Client: What chemical problem does this site on the bacterial YokE-like PH domain-containing protein pose for a nanobody?

Target: MKFKVYDLNTINQAKAELGFNPNSLNLTVFLGPGNTAAMISYLTMFARDYYNLSFEQNGLLLIKRSKATNKLIKEDYTFIPNEEIQSIQFKSGLLMHRLFVTDRSGKRTIFRTSRFWLGIPWQAQSVKQVADSYGRQ

Starting nanobody: QVQLVESGGGLVQPGGSLRLSCAASGSISSLNLMGWYRQAPGEQRESVASMDKFGKIYYADSVKGRFTISRDNAKNTVALQMNSLKPEDTAVYYCHAQYLPDSTYFFYWGQGTQVTVSS

Computed backbone of the complex, before any changes:
């Protein structure tokens, strides 16, 4: 099963319209409540922010997804330049994987992702490529 | 700790040439990627050229055919031969390296060297 909002052509077109490489690696990720907030599972389902993360030559590009439609919101993007990054680490988990991005001030952002995502047939390969680049399994 | 030391910057006339060099030192066994970024005043830092440990090369479109990157893995050095320089190439050039000592991918930068292309 394949959903149009996750189609690579749609994602890569949005990236190109923002001036980024349409062939760069994409990964579906989310930011959400930490372990403490996970105990309020009903509310944490709506607190998650979903993004397309792409690995650009000059940094990391995050394009937020609409909670209502899952469409990319091109106007709500963040670019993290490589010169602001201290380190990247990928940690595999049983159900979820974590991508740690540490900036030069030591602040850590934890992106969560999964190898399998309904309607995203390319996600498993993207997770494999990120793991090979930034972690050990 | 990894340290990157650049050399070779300076002032040249349009059409001239410069060669930048960067040496990595410290407690490293191997580097994954080495390369060059540049930053002009008021602009974001951009990748100019890079080479990974397998020899895969990237060049920015604006420098293709004029710049040549080379790498000596035994010495952990990277060089950038810059020919046919234009005023638009004026920037601070930063050596960049990425090192993966375990499961963490660290990003390193040199202090930068000024390249000025002016008549």
């Amino acid at each position: 099963m394949k959903f149009k909002v996750y189609d690579l052509n749609t994602i890569n077109q949005a990236k190109a319209e923002l001036g980024f490489n349409p062939n760069s690696l994409n990964l579906t990720v989310f930011l959400g409540p930490g372990n403490t907030a996970a105990m309020i599972s009903y509310l944490t389902m709506f607190a998650r922010d979903y993004y397309n993360l792409s690995f650009e030559q000059n940094g990391l590009l995050l394009i937020k997804r609409s909670k209502a439609t899952n469409k990319l919101i091109k106007e709500d993007y963040t670019f993290i330049p490589n010169e602001e990054i201290q380190s990247i680490q990928f940690k595999s988990g049983l159900l979820m994987h974590r991508l740690f991005v540490t900036d030069r001030s030591g602040k850590r952002t934890i992106f969560r992702t999964s190898r399998f995502w309904l309607g995203i047939p390319w996600q498993a390969q993207s997770v494999k490529q990120v793991a090979d680049s930034y972690g050990r399994q | 700790q990894v340290q990157l030391v650049e050399s070779g910057g300076g002032l040249v006339q349009p059409g001239g040439s410069l060669r930048l060099s960067c040496a990595a030192s410290g407690s490293i066994s191997s580097l994954n990627l080495m390369g060059w970024y540049r930053q002009a005043p008021g602009e974001q830092r951009e990748s100019v050229a890079s080479m990974d440990k397998f020899g895969k090369i990237y060049y920015a479109d604006s420098v293709k055919g004029r710049f040549t990157i080379s790498r000596d893995n035994a010495k952990n050095t990277v060089a950038l031969q810059m020919n046919s320089l234009k005023p638009e190439d004026t920037a601070v050039y930063y050596c960049h390296a990425q090192y993966l000592p375990d499961s963490t991918y660290f990003f390193y930068w040199g202090q930068g060297t000024q390249v000025t292309v002016s008549s």

Consultant: The binder has to satisfy an exposed strand backbone and polar side chains while covering the nonpolar groups among them. Initially, its CDR3 loop pairs with the backbone of target Q86 and I88, and its framework meets target Q57, N58, N82 and E83. Numbering is sequential along each chain, with no antibody scheme. Every effect is judged from a modelled interface, so structures and outcomes are computed, not measured.

Client: The first variant changes the binder from Y to W at position 58 and Y to L at position 105. Y58 rests on target Q57, while Y105 pairs backbones with target I88 and lies against Y134.

Consultant: Computed binding goes up sharply, making this the running best. Both new residues keep those contacts, and binder L100 and F107 now touch target Y134 and Q86 respectively. A smaller residue at 105 may let the loop settle closer, though neither substitution is tested alone.

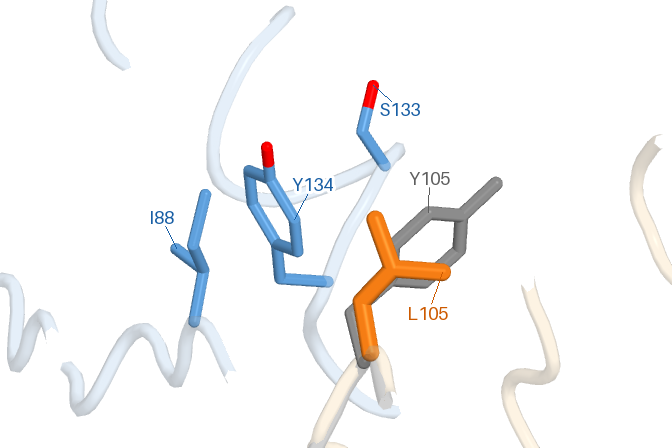
Y to L at position 105 near target I88 and Y134, with the old side chain gray, the new one orange and target residues blue. These views use one predicted model apiece and draw its polar contacts as dashes; a bond that most other predictions lack is treated as absent in the text.

Client: What about S to A at position 103 with L to V at position 105? S103 hydrogen-bonds to target Q89, and L105 meets I88 and Y134.

Consultant: That is a large predicted loss. A103 touches target R136 but has no hydroxyl for Q89. V105 keeps its partners, yet the contacts just gained by binder L100 and F107 disappear. The missing hydrogen bond may contribute.

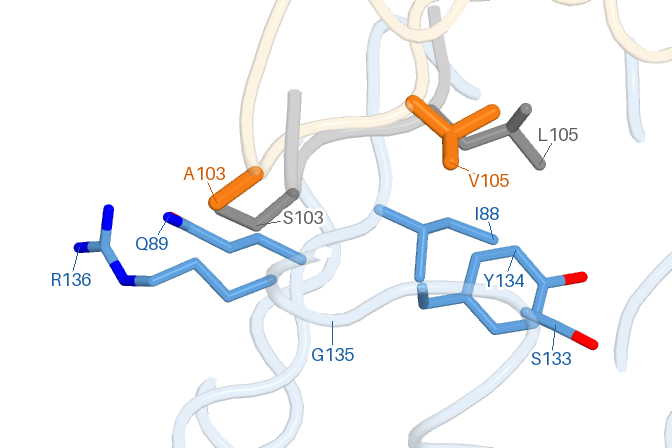
S to A at position 103 and L to V at position 105, near target I88, Q89 and Y134.

Client: And S to Y at position 103 with T to L at position 104? Both old residues hydrogen-bond to target Q89.

Consultant: The variant comes out far behind in the prediction, with no reliable placement on the target. Removing both small hydroxyl side chains could leave Q89 unsatisfied, but there are no contacts to check.

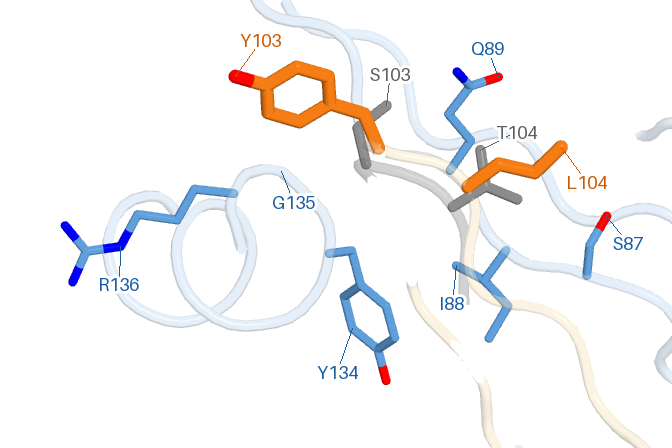
S to Y at position 103 and T to L at position 104, near target S87, Q89 and R136.

Client: Next is S to G at position 50 with D to N at position 102. The old residues only graze target Q57 and Y134, respectively.

Consultant: Computed binding drops steeply. G50 has no lasting contact, and N102 brushes target Y134, G135 and R136. Such faint contacts do not explain the result.

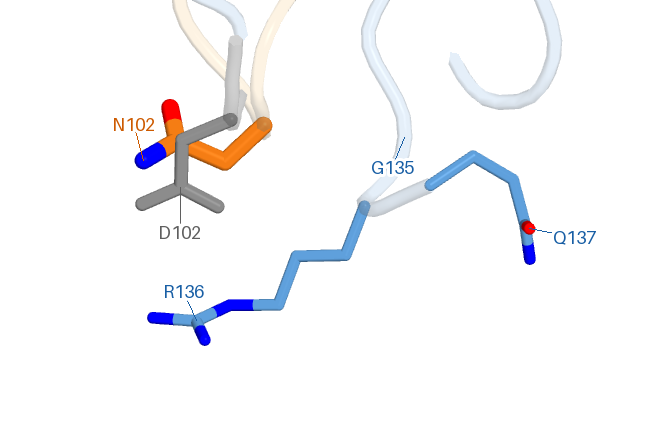
D to N at position 102, near target G135, R136 and Q137.

Client: Take L to Q at position 100, S to Y at position 103 and L to V at position 105. L100 and L105 lie against target Y134, and S103 bonds to Q89.

Consultant: This comes out ahead in the prediction and becomes the running best. Q100 hydrogen-bonds to target Q137 and the backbone of Y134 and G135. Y103 lies across Q89 and R136, bonding to the latter, and V105 keeps its contacts. Binder N32 and K53 also gain hydrogen bonds, to target S133 and Q137. Y103 and V105 each appear in an earlier loss, so context matters. Q100's amide plausibly suits the exposed backbone, but it cannot take sole credit.

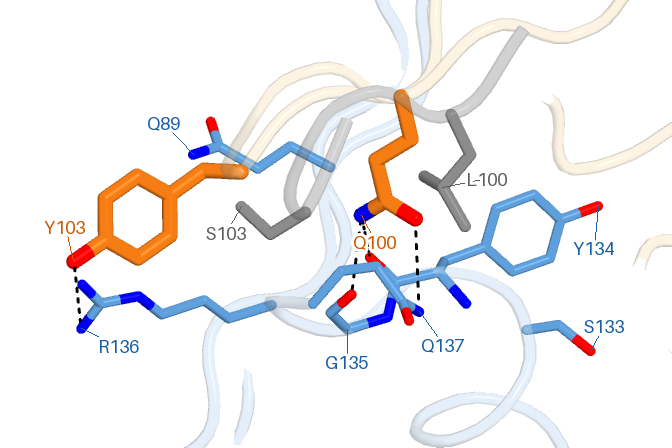
L to Q at position 100 and S to Y at position 103, near target Q89, Y134, G135 and R136.

Client: Now Y to F at position 103, V to I at position 105 and F to W at position 107? Y103 bonds to target R136, V105 meets I88 and Y134, and F107 nestles against N82, I85 and I88.

Consultant: The predicted loss is large, and the model finds no dependable pose. F103 lacks the bonding hydroxyl, and the other two side chains grow, perhaps crowding the paired strands.

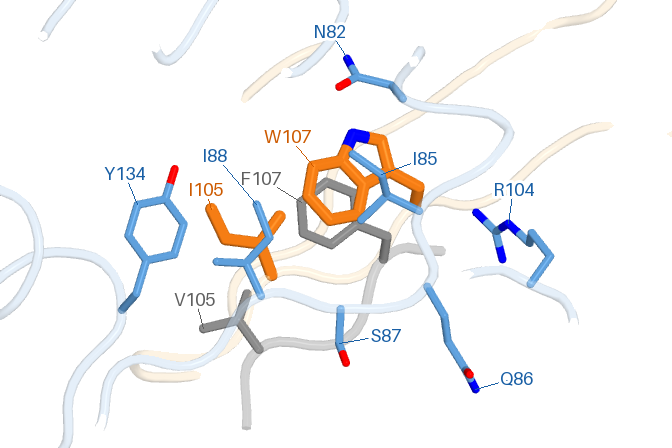
V to I at position 105 and F to W at position 107, near target N82, I85, I88 and Y134.

Client: How about W to Y at position 58 and Y to Q at position 103? W58 contacts target Q57, and Y103 spans Q89 and R136.

Consultant: Computed binding goes up, and both substitutions enter the running best. Y58 still rests on Q57. Q103 stays against Q89 and R136 and hydrogen-bonds to Q89, although binder K53 loses its bond to Q137. Glutamine may combine serine's bonding with tyrosine's reach, but the change at 58 could also contribute.

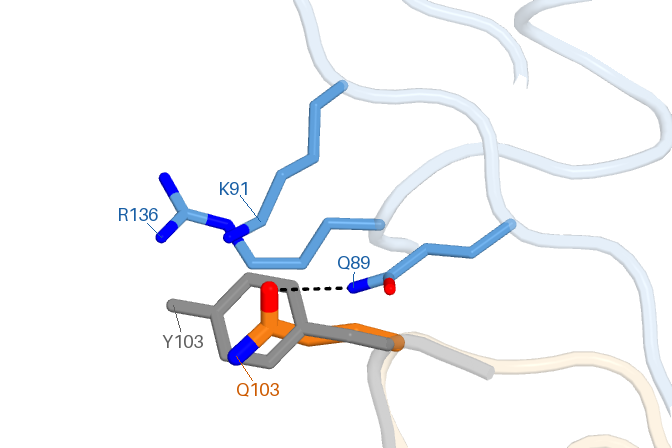
Y to Q at position 103, near target Q89, K91 and R136.

Client: Consider Y to N at position 58 with F to R at position 107. Y58 covers target Q57, and F107 covers N82, I85 and I88.

Consultant: It falls far behind in the prediction, without a trustworthy pose. Two aromatic rings are gone, and arginine's charge probably suits the isoleucines poorly.

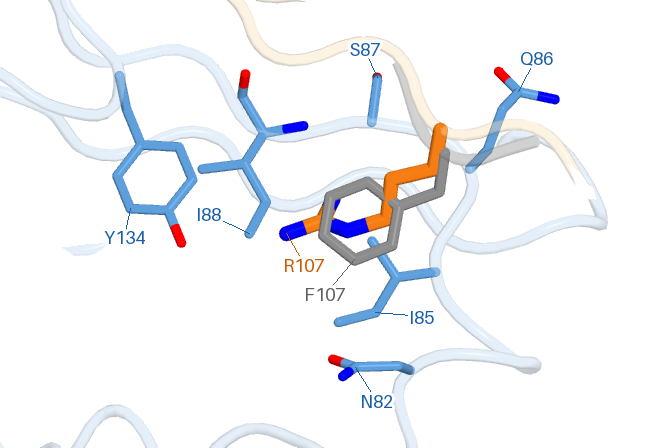
F to R at position 107, overlaid on the earlier design's pose near target N82, I85 and I88.

Client: What of Y to F at position 58 with V to A at position 105? Y58 touches target Q57, and V105 meets I88 and Y134.

Consultant: Computed binding goes down a long way. Both replacements keep their partners, but binder Q100 trades target G135 for S133, and Q103 loses its bond to Q89 and its contact with R136. Binder T104 bonds to Q89 instead. Alanine may be too small to hold the loop in position, though the lost hydroxyl at 58 could matter too.

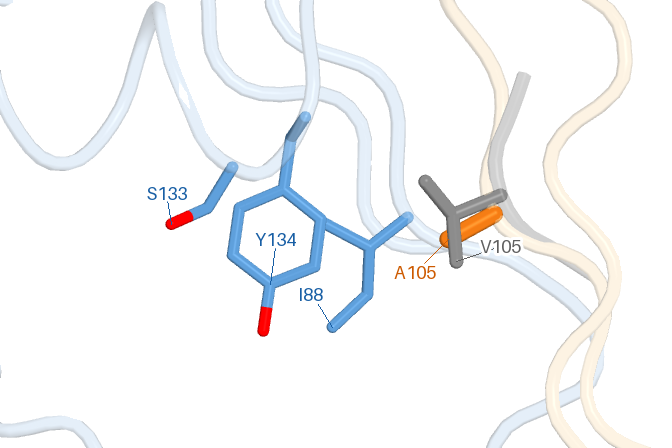
V to A at position 105, near target I88, S133 and Y134.

Client: Suppose Y to D at position 58 accompanies F to R at position 107, replacing the rings on target Q57 and the isoleucines?

Consultant: The result is a large predicted loss, with no credible docking. The shared arginine is a suspect, but both variants carrying it also remove the ring at 58.

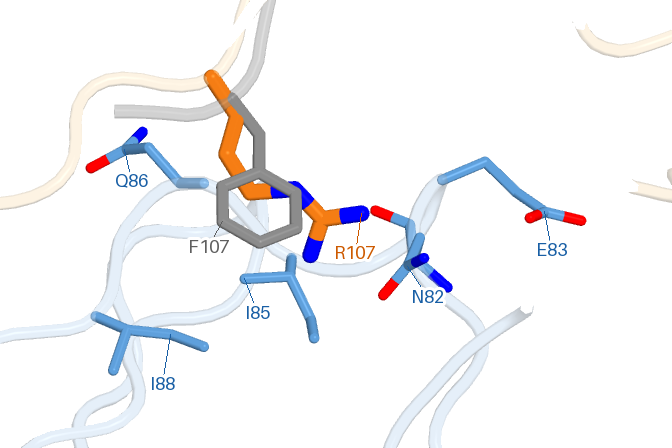
F to R at position 107, superimposed on the earlier design's pose near target E83, I85 and I88.

Client: Then N to Q at position 32 with Q to W at position 98? N32 now just brushes target S133, and Q98 has no stable partner.

Consultant: Computed binding falls markedly. W98 reaches target Y134, while Q32 makes no consistent contact. The added contact brings no net benefit, and the cause of the loss is unclear.

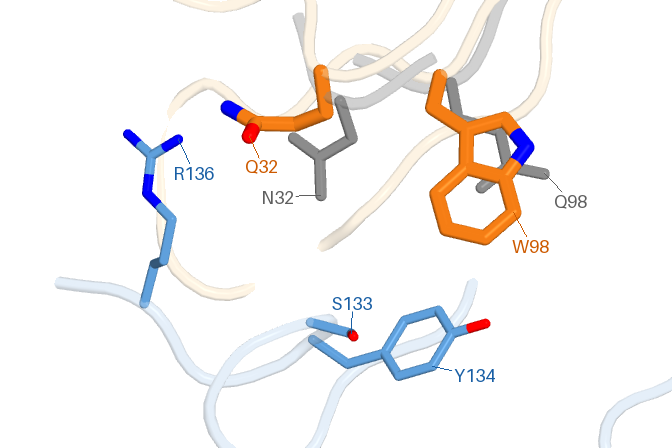
N to Q at position 32 and Q to W at position 98, near target S133 and Y134.

Client: And N to D at position 32 with T to S at position 104? N32 skims target S133, and T104 leans on Q89.

Consultant: That finishes far behind in the prediction. S104 bonds to Q89, but D32 has no steady partner, binder Q100 loses target G135, and Q103 leaves R136. Small changes may be enough to shift the loop.

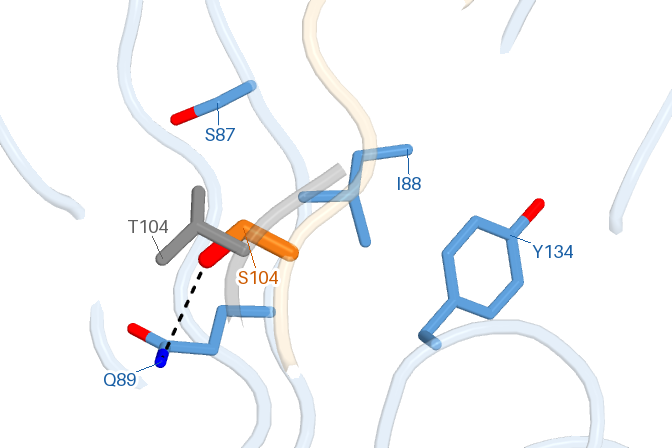
T to S at position 104, near target S87, I88 and Q89.

Client: Another has Q to T at position 103, T to G at position 104 and F to N at position 107. Q103 and T104 contact target Q89, and F107 covers the isoleucines.

Consultant: Predicted binding drops heavily, and no pose is convincing. All three side chains shrink, which probably removes packing surface, and glycine may loosen the loop.

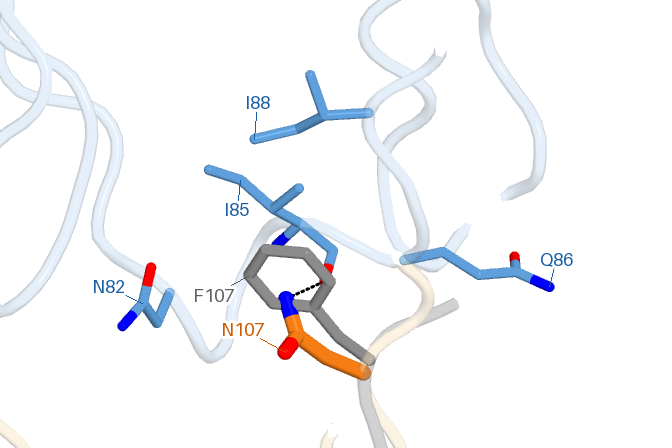
F to N at position 107, near target N82, I85 and I88.

Client: What about Q to R at position 103 with F to L at position 106? Q103 bonds to target Q89 and touches R136, while F106 rests on S87.

Consultant: It comes out behind in the prediction. R103 loses Q89 and brings a positive charge close to R136, while L106 only grazes target Q86 and S87. Repulsion and thinner packing are both plausible causes.

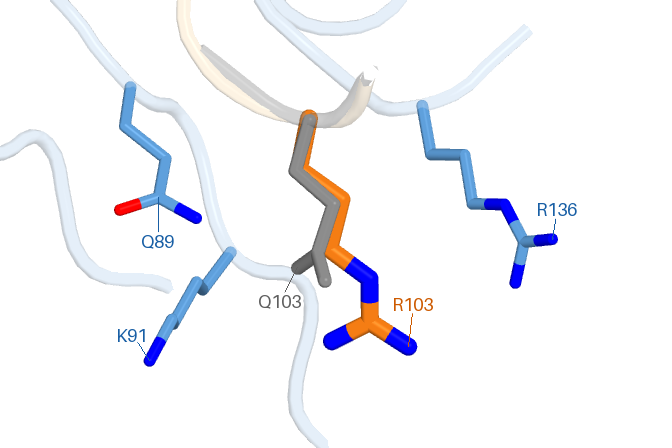
Q to R at position 103, near target Q89, K91 and R136.

Client: And V to L at position 105 with F to M at position 107? V105 meets target I88 and Y134, and F107 covers N82, I85 and I88.

Consultant: Computed binding goes down. Backbone pairing survives, but M107 misses I88, binder Q100 shifts from target G135 to S133 and Y134, and Q103 loses its Q89 bond and R136 contact. Since L105 appears in an earlier gain, losing the ring is the likelier cause, though it is not isolated.

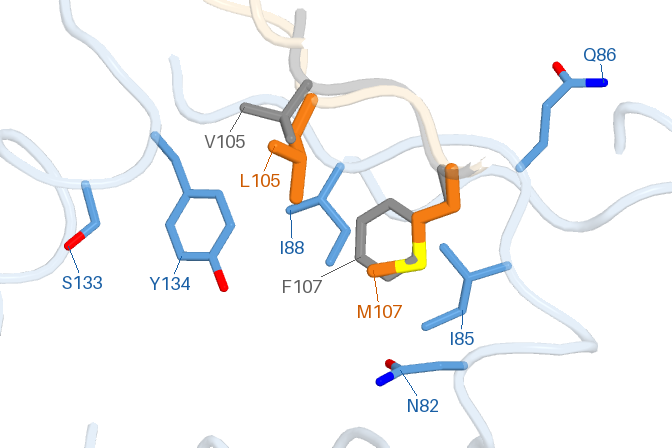
V to L at position 105 and F to M at position 107, near target I85, I88 and Y134.

Client: Which design is best overall?

Consultant: The one carrying L to Q at position 100, S to Q at position 103 and Y to V at position 105. It comes out far ahead of the start in the prediction, with a confidently modelled interface.

Final nanobody: QVQLVESGGGLVQPGGSLRLSCAASGSISSLNLMGWYRQAPGEQRESVASMDKFGKIYYADSVKGRFTISRDNAKNTVALQMNSLKPEDTAVYYCHAQYQPDQTVFFYWGQGTQVTVSS

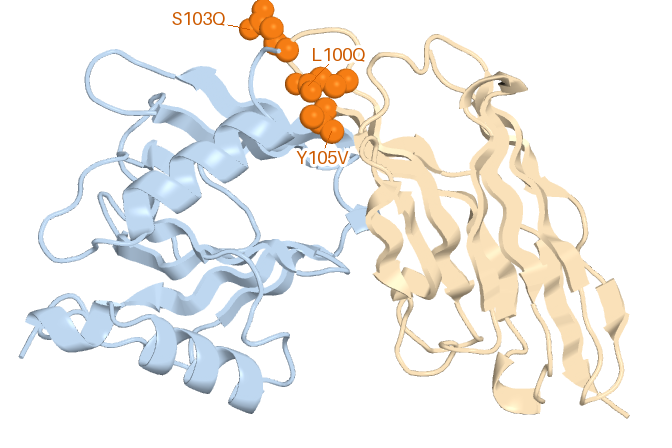
The final complex, with the target pale blue, the binder pale orange and side chains that differ from the start as orange spheres.

Client: So what does this target want from a binder?

Consultant: The predictions favor CDR3 backbone pairing from binder positions 105 and 107 to target I88 and Q86. They favor a medium aliphatic side chain at 105 against Y134, and phenylalanine at 106 and 107 over S87 and the isoleucines. Neutral amides suit 100 and 103, reaching the target's G135 backbone and Q89, with T104 alongside. Tyrosine or tryptophan at 58 covers target Q57, while framework Y37, R45, S47 and W109, never varied, hold the Q57, N58, N82 and E83 region.

They disfavor positive charge beside target R136, replacing binder F107, and shrinking 104 or reducing 105 to alanine. All these preferences come from combined substitutions, so each remains an inference.